The target is the chemotaxis phosphatase CheX-like domain-containing protein from Opitutae.

Target sequence: MDNADNPDSGLFAASVGFAGELNGVCYLFISDQFAYYISNRIIDTPIDKPDIDSVRDVCGELANMFAGTFKNALADMGLPSTLTIPTVIQGKRMAISTASTSLQTRYAFEVDSHSIYADLLLAEN

Starting minibinder: MIKLEIEYVVNPEAVKIAKRILRKVYGSTDGFTDEELVEEVSYLFAEYGLGEFKYEVFIKENQ

All structures and binding outcomes here are computed predictions, with no affinity measurements behind them.

## Positions 48 and 49

What happens when the binder's second helix takes Tyr48 to Arg and Gly49 to Ala? Predicted binding is stronger, and this variant becomes the parent sequence. Tyr48 had no lasting target contact, while Arg grazes the target's Ala73 and Met77. Ala49 keeps the backbone hydrogen bond to target Thr69 and adds a methyl group against Thr69 and Phe70. Alanine may both fill a small gap and steady the helix, though neither substitution is tested alone.

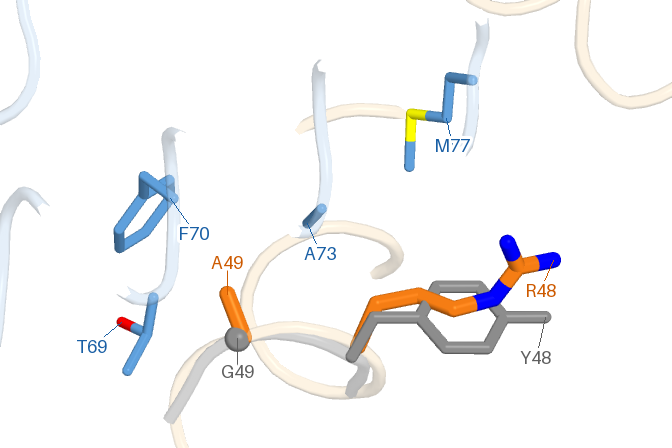
Tyr48 to Arg and Gly49 to Ala, with old side chains gray, new ones orange, and target residues Thr69, Phe70, Ala73 and Met77 blue. Throughout, dashed lines are the polar contacts of just the one model drawn; the text goes by what most predictions agree on, which may be fewer bonds.

## Positions 5 and 39

How does the binder fare with Glu5 to Thr and Glu39 to Arg? It is more likely to bind, by the model, and both substitutions join the parent sequence. Position 5, in the first strand, keeps its backbone hydrogen bond to target Ala108. Position 39, in the second helix, stays clear of the target. These contacts do not explain the gain, though threonine generally suits strands. Elsewhere, binder Ile2 and Leu50 gain contact with target Phe109.

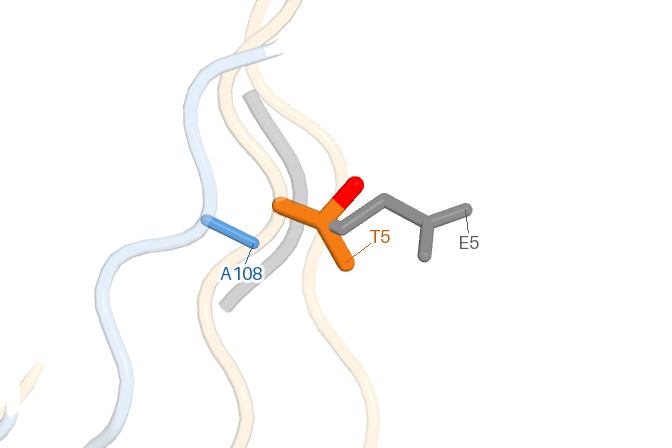
Glu5 to Thr beside target Ala108.

## Position 45

What does Phe45 to His do in the binder's second helix? Predicted binding is much weaker, so the parent sequence stands. Phenylalanine sits among the target's Phe70, Ala73, Leu74, Met77, Leu120 and Leu122. Histidine retains only Phe70, Met77 and Leu120. A smaller, polar ring probably fills this oily pocket poorly and brings nitrogens that need hydrogen-bond partners.

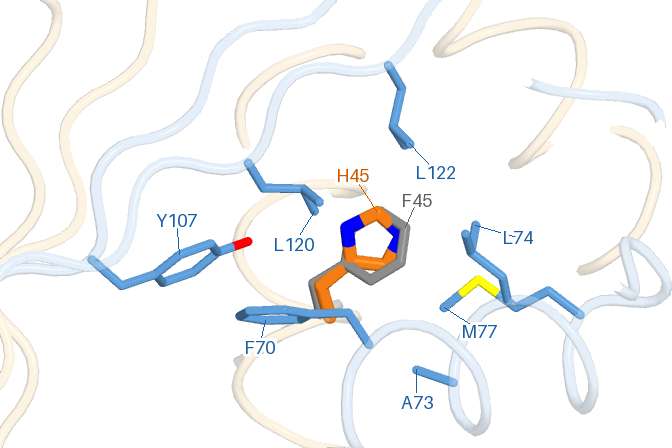
Phe45 to His among target Phe70, Ala73, Leu74, Met77, Leu120 and Leu122.

## Positions 42 and 54

What follows from Ser42 to Ala with Lys54 to Leu? The pair is predicted to be harmless but no real help, and is not kept. In the binder's second helix, Ala42 gives up serine's hydrogen bond and contact with target Thr105, keeping the backbone bond to Tyr107. In the binder's loop, Leu54 reaches target Phe109, which lysine did not steadily touch. The effects may cancel, or both may be small.

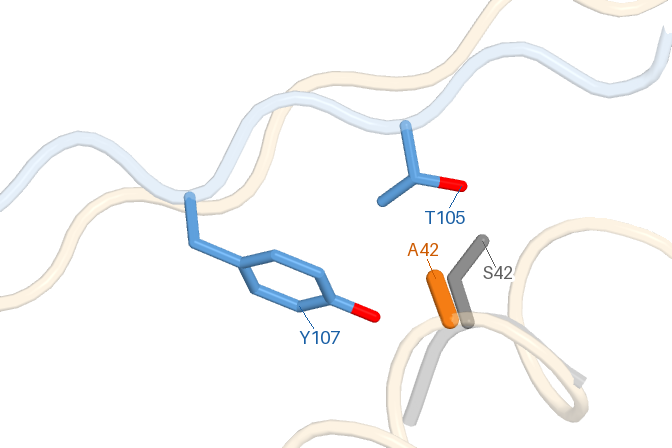
Ser42 to Ala near target Thr105 and Tyr107.

## Positions 48 and 50

How does the second helix respond to Arg48 to Gln and Leu50 to Arg? The variant is less likely to bind, by the model, and is dropped. Binder Gln48 touches target Ala73 instead of Met77. Leu50 nestled against the target's Phe66, Phe70, Tyr107 and Phe109, whereas Arg50 makes no lasting contact. Losing that hydrophobic fit is a plausible cause, although Gln48 may contribute.

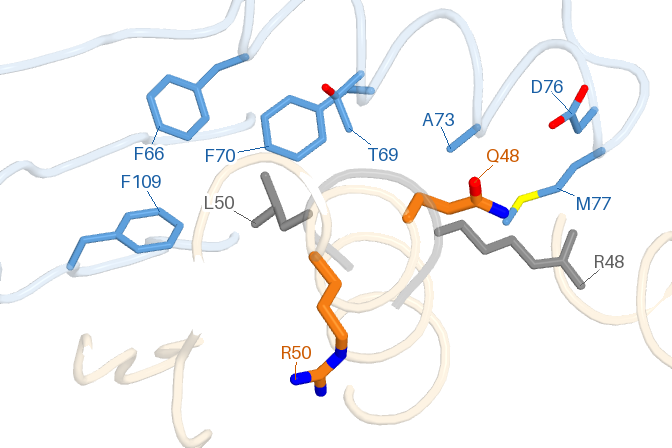
Arg48 to Gln and Leu50 to Arg near target Phe66, Phe70, Ala73, Met77 and Phe109.

## Position 48

What about Arg48 to Val alone? This substitution is predicted to be very harmful, and arginine stays. Valine meets the target's Thr69 and Ala73 instead of Met77, and neighboring binder Ala49 loses its backbone hydrogen bond to Thr69. A short, β-branched side chain is a poor helix former and may disturb how this stretch sits on the target.

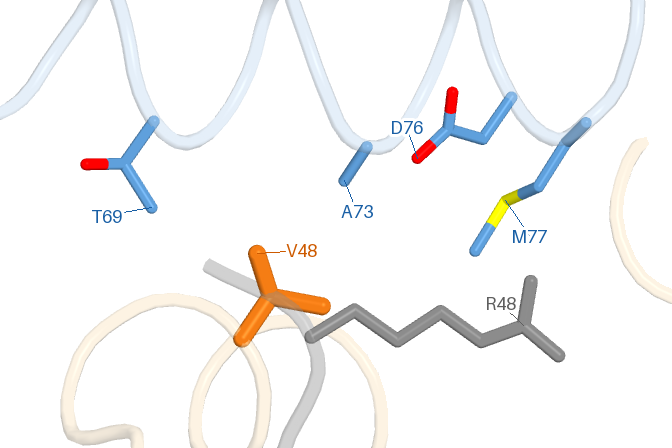
Arg48 to Val near target Thr69, Ala73, Asp76 and Met77.

## Position 53

What is the effect of Phe53 to His in the loop after the binder's second helix? The substitution is predicted to be helpful and enters the parent sequence. Phe53 only brushed target Phe109, and histidine has no persistent target contact, but binder Tyr55 now rests against Phe109. A more polar residue may let the loop settle differently, though the contacts at position 53 itself do not explain the gain.

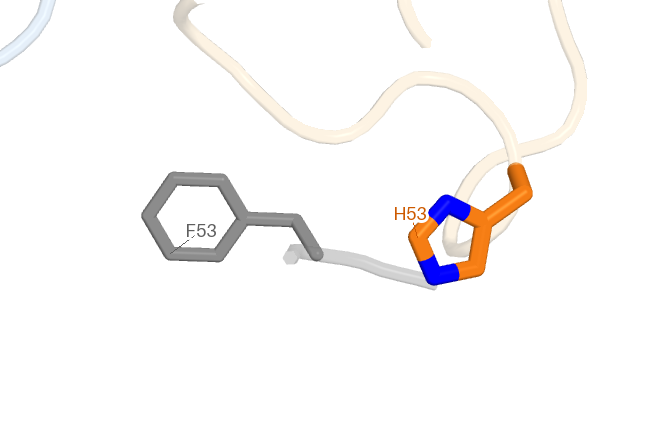
Phe53 to His, with the old binder laid onto the new pose and no target residue close enough to draw.

## Position 11

What comes of Asn11 to His, in the loop after the binder's first strand? Predicted binding is about the same, and Asn11 is retained. Asparagine skimmed the target's Ser100, Ser102 and Gln104. Histidine lies against Ser100 and hydrogen-bonds to the backbone of Ser100 and Ser102. However, binder Val9 loses its backbone bond to target Gln104, which may offset the new bonds.

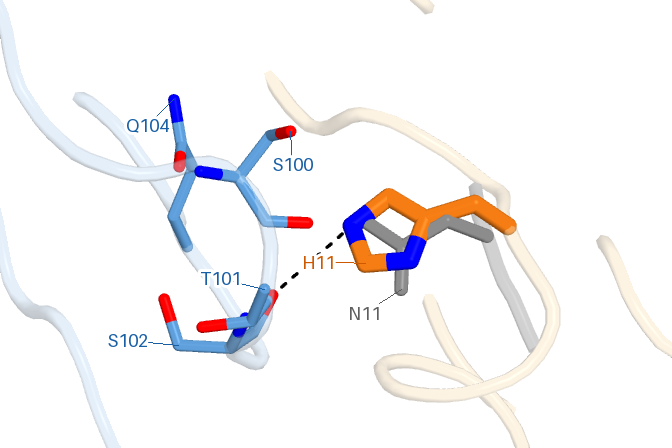
Asn11 to His beside target Ser100, Thr101, Ser102 and Gln104.

## Position 4

How does Leu4 to Ile play out in the binder's first strand? The model makes this variant far less likely to bind, so it is discarded. Leucine touches the target's Tyr107 and Phe109, but isoleucine reaches only Phe109. Binder Leu50 also loses target Phe70 and Phe109. The two side chains are isomers, which suggests that branching closer to the backbone upsets a tightly fitted hydrophobic cluster.

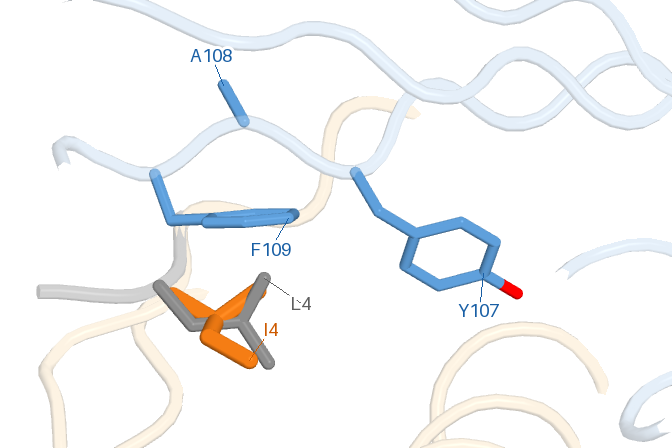
Leu4 to Ile beside target Tyr107, Ala108 and Phe109.

## Positions 20 and 55

What results from Arg20 to Asn together with Tyr55 to Val? Predicted binding weakens sharply, and neither is carried forward. From the binder's first helix, Arg20 formed salt bridges with target Glu21 and Glu124 and leaned on Leu22. Short, neutral asparagine only grazes the glutamates. In the binder's loop, Val55 loses tyrosine's contact with target Phe109. Either loss could matter, and a new salt bridge from binder Lys16 to Glu124 does not rescue the variant.

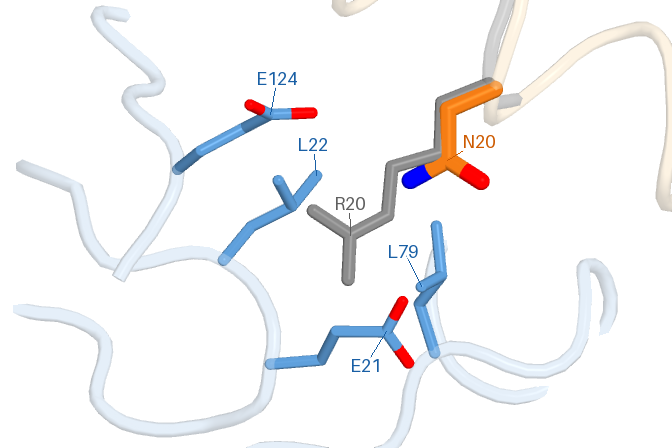
Arg20 to Asn near target Glu21, Leu22, Leu79 and Glu124.

## Position 50

What does the model make of Leu50 to Ser? It predicts much weaker binding, leaving the parent sequence unchanged. Serine loses leucine's contacts with the target's Phe66, Phe70, Tyr107 and Phe109, and binder Phe45 and Ala49 also lose Phe70. A small polar group probably leaves this aromatic hollow unfilled and loosens the neighboring fit.

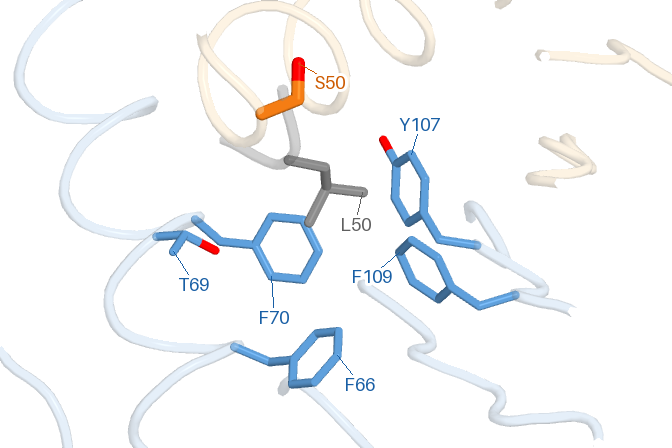
Leu50 to Ser among target Phe66, Phe70, Tyr107 and Phe109.

## Position 49

What happens with Ala49 to Glu in the binder's second helix? It is predicted to be strongly harmful and is not adopted. Glutamate touches the target's Thr69 and Phe70 and extends to Phe66, but the backbone hydrogen bond to Thr69 disappears, as does binder Leu50's contact with Phe66. Extra bulk and a charge beside aromatic rings probably cost more than the added contact returns.

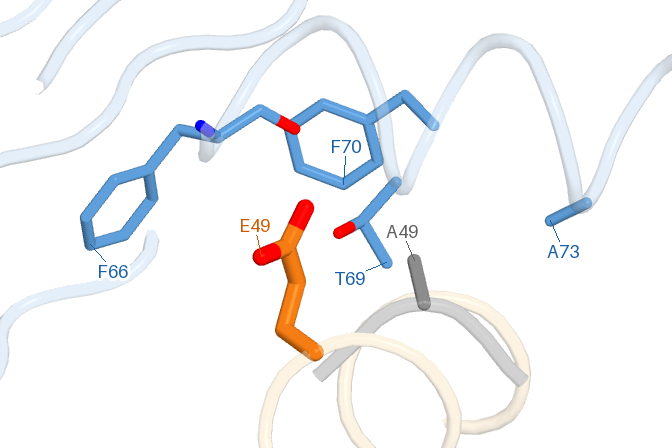
Ala49 to Glu near target Phe66, Thr69, Phe70 and Ala73.

## Position 50 again

How does Leu50 to Val compare with the parent sequence? The variant is much less likely to bind, by the model, and leucine remains. Like serine and arginine, valine fails to hold the target's Phe66, Phe70, Tyr107 and Phe109, and binder Ala49 again loses its bond to target Thr69. Hydrophobicity alone appears insufficient, and leucine's reach and shape probably matter too.

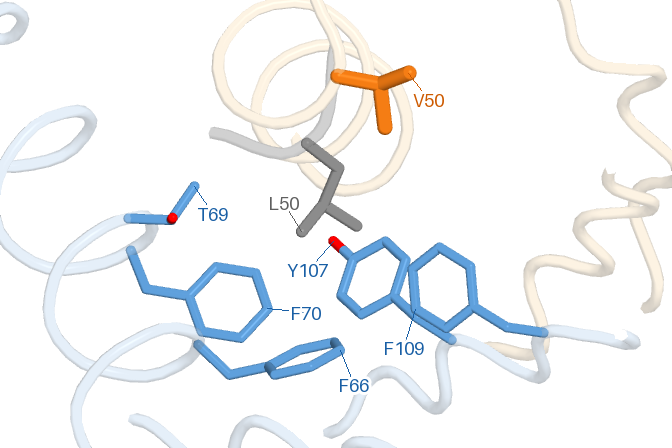
Leu50 to Val among target Phe66, Phe70, Tyr107 and Phe109.

## Position 49 again

And Ala49 to Pro? Predicted binding is far weaker, so alanine is kept. Proline still touches target Thr69 but loses the backbone hydrogen bond to it and the contact with Phe70. Binder Leu50 also slips from target Phe66 and Phe70. Proline lacks an amide hydrogen and constrains the backbone, so it likely distorts this closely fitted turn of helix.

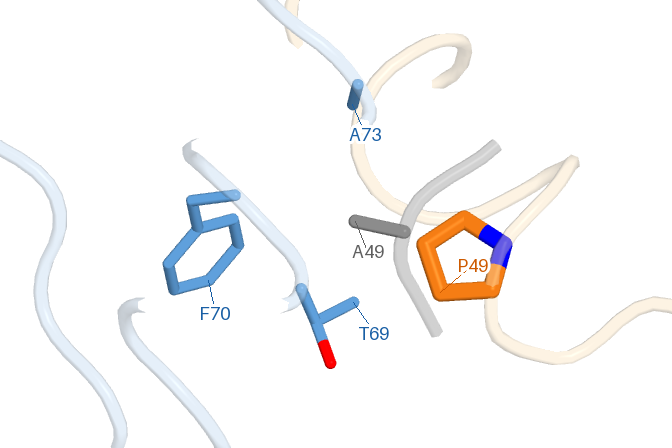
Ala49 to Pro near target Thr69, Phe70 and Ala73.

## Positions 11 and 16

What do Asn11 to Gln and Lys16 to Phe bring? Predicted binding hardly changes, and the parent sequence stays. Like histidine, binder Gln11 hydrogen-bonds to the backbone of target Ser100 and Ser102, while binder Val9 loses its bond to Gln104. In the first helix, Phe16 lies against target Glu124, which lysine only brushed, but binder Ile17 loses that contact. Both changes look like even trades.

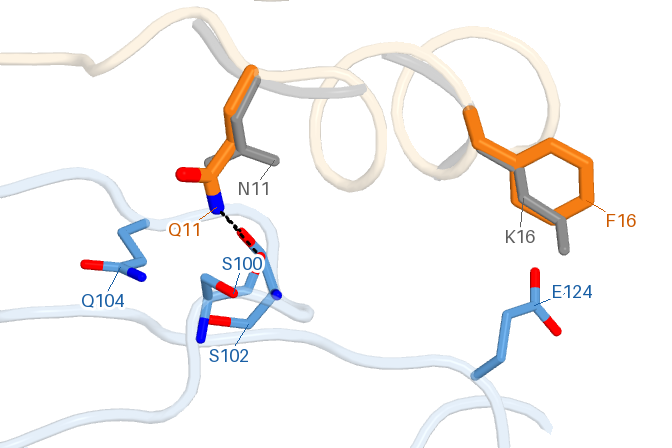
Asn11 to Gln and Lys16 to Phe near target Ser100, Ser102, Gln104 and Glu124.

## Positions 8 and 24

How do Tyr8 to Asn and Lys24 to His fare? Together they are predicted to be very harmful, and both are dropped. In the binder's first strand, Asn8 hydrogen-bonds to target Thr105, which tyrosine only skimmed, while binder Ser42 loses its own bond to Thr105. In the first helix, position 24 shifts from the target's Gly78 and Leu79 to Met77 and Gly78, bonding to their backbone. Binder Ile21 also loses target Leu22. The new bonds may displace better interactions, but the contacts do not identify a culprit.

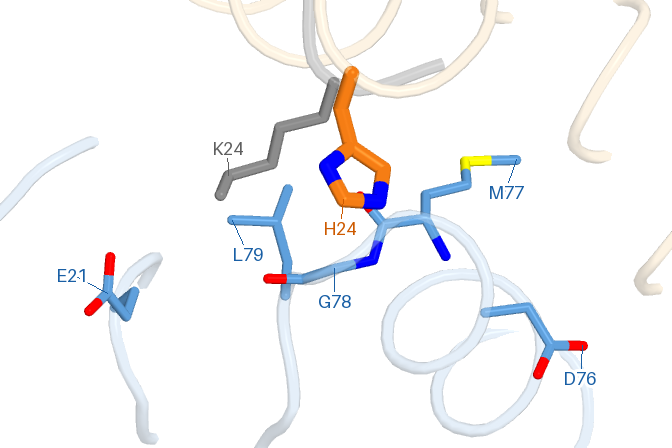
Lys24 to His near target Met77, Gly78 and Leu79.

## Positions 6 and 13

What is the outcome of Ile6 to Tyr with Glu13 to Gly? By the model, this variant is far less likely to bind, and it is set aside. In the binder's first strand, Tyr6 keeps target Tyr107 and adds Thr105, but neighboring Glu7 loses side-chain contact with target Arg106. In the first helix, Gly13 only grazes target Ser100 and Thr101, where glutamate rested against Thr101. Tyrosine may crowd the strand and glycine may weaken the helix, but their effects cannot be separated.

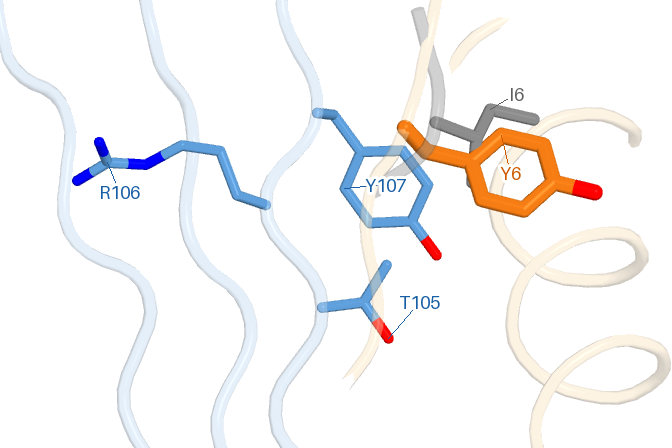
Ile6 to Tyr beside target Thr105, Arg106 and Tyr107.

## What the predictions favor

The best design carries Glu5 to Thr, Glu39 to Arg, Tyr48 to Arg, Gly49 to Ala and Phe53 to His. Its predicted binding is much stronger than the starting design's, and its interface is modelled with confidence.

Final sequence: MIKLTIEYVVNPEAVKIAKRILRKVYGSTDGFTDEELVREVSYLFAERALGEHKYEVFIKENQ

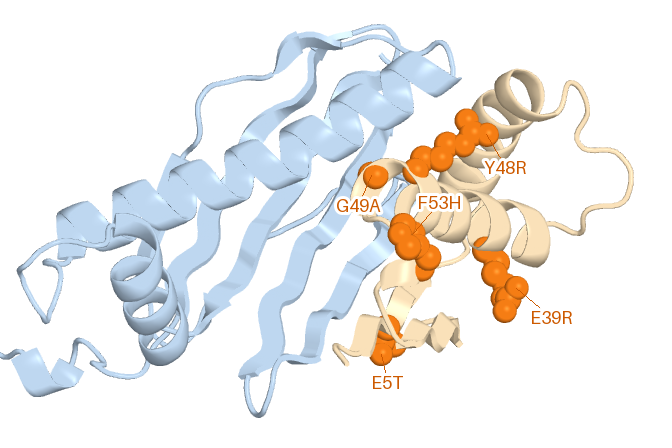
The final complex, with the target pale blue, the binder pale orange and side chains that differ from the start as orange spheres.

The predictions favor a binder strand paired with the target's strand, with backbone hydrogen bonds from binder positions 3, 5, 7 and 9 to target Glu110, Ala108, Arg106 and Gln104. Beside it, they favor closely fitted hydrophobic side chains: binder Phe45 in the pocket around target Phe70 and Met77, Leu50 among the target's aromatic rings, and Leu4 against target Tyr107 and Phe109.

Binder position 49 does best with a small, helix-friendly alanine, position 48 with a long arginine, and loop position 53 with histidine rather than phenylalanine. Arg20, facing target Glu21 and Glu124, and Tyr55, against target Phe109, look worth keeping, although they were only replaced together. Positions 11, 16, 42 and 54 appear more tolerant.

The predictions disfavor polar replacements at binder positions 45 and 50, β-branched side chains at 4, 48 and 50, and glutamate or proline at 49. They also give little reason to add hydrogen bonds at the rim when existing contacts are lost in exchange.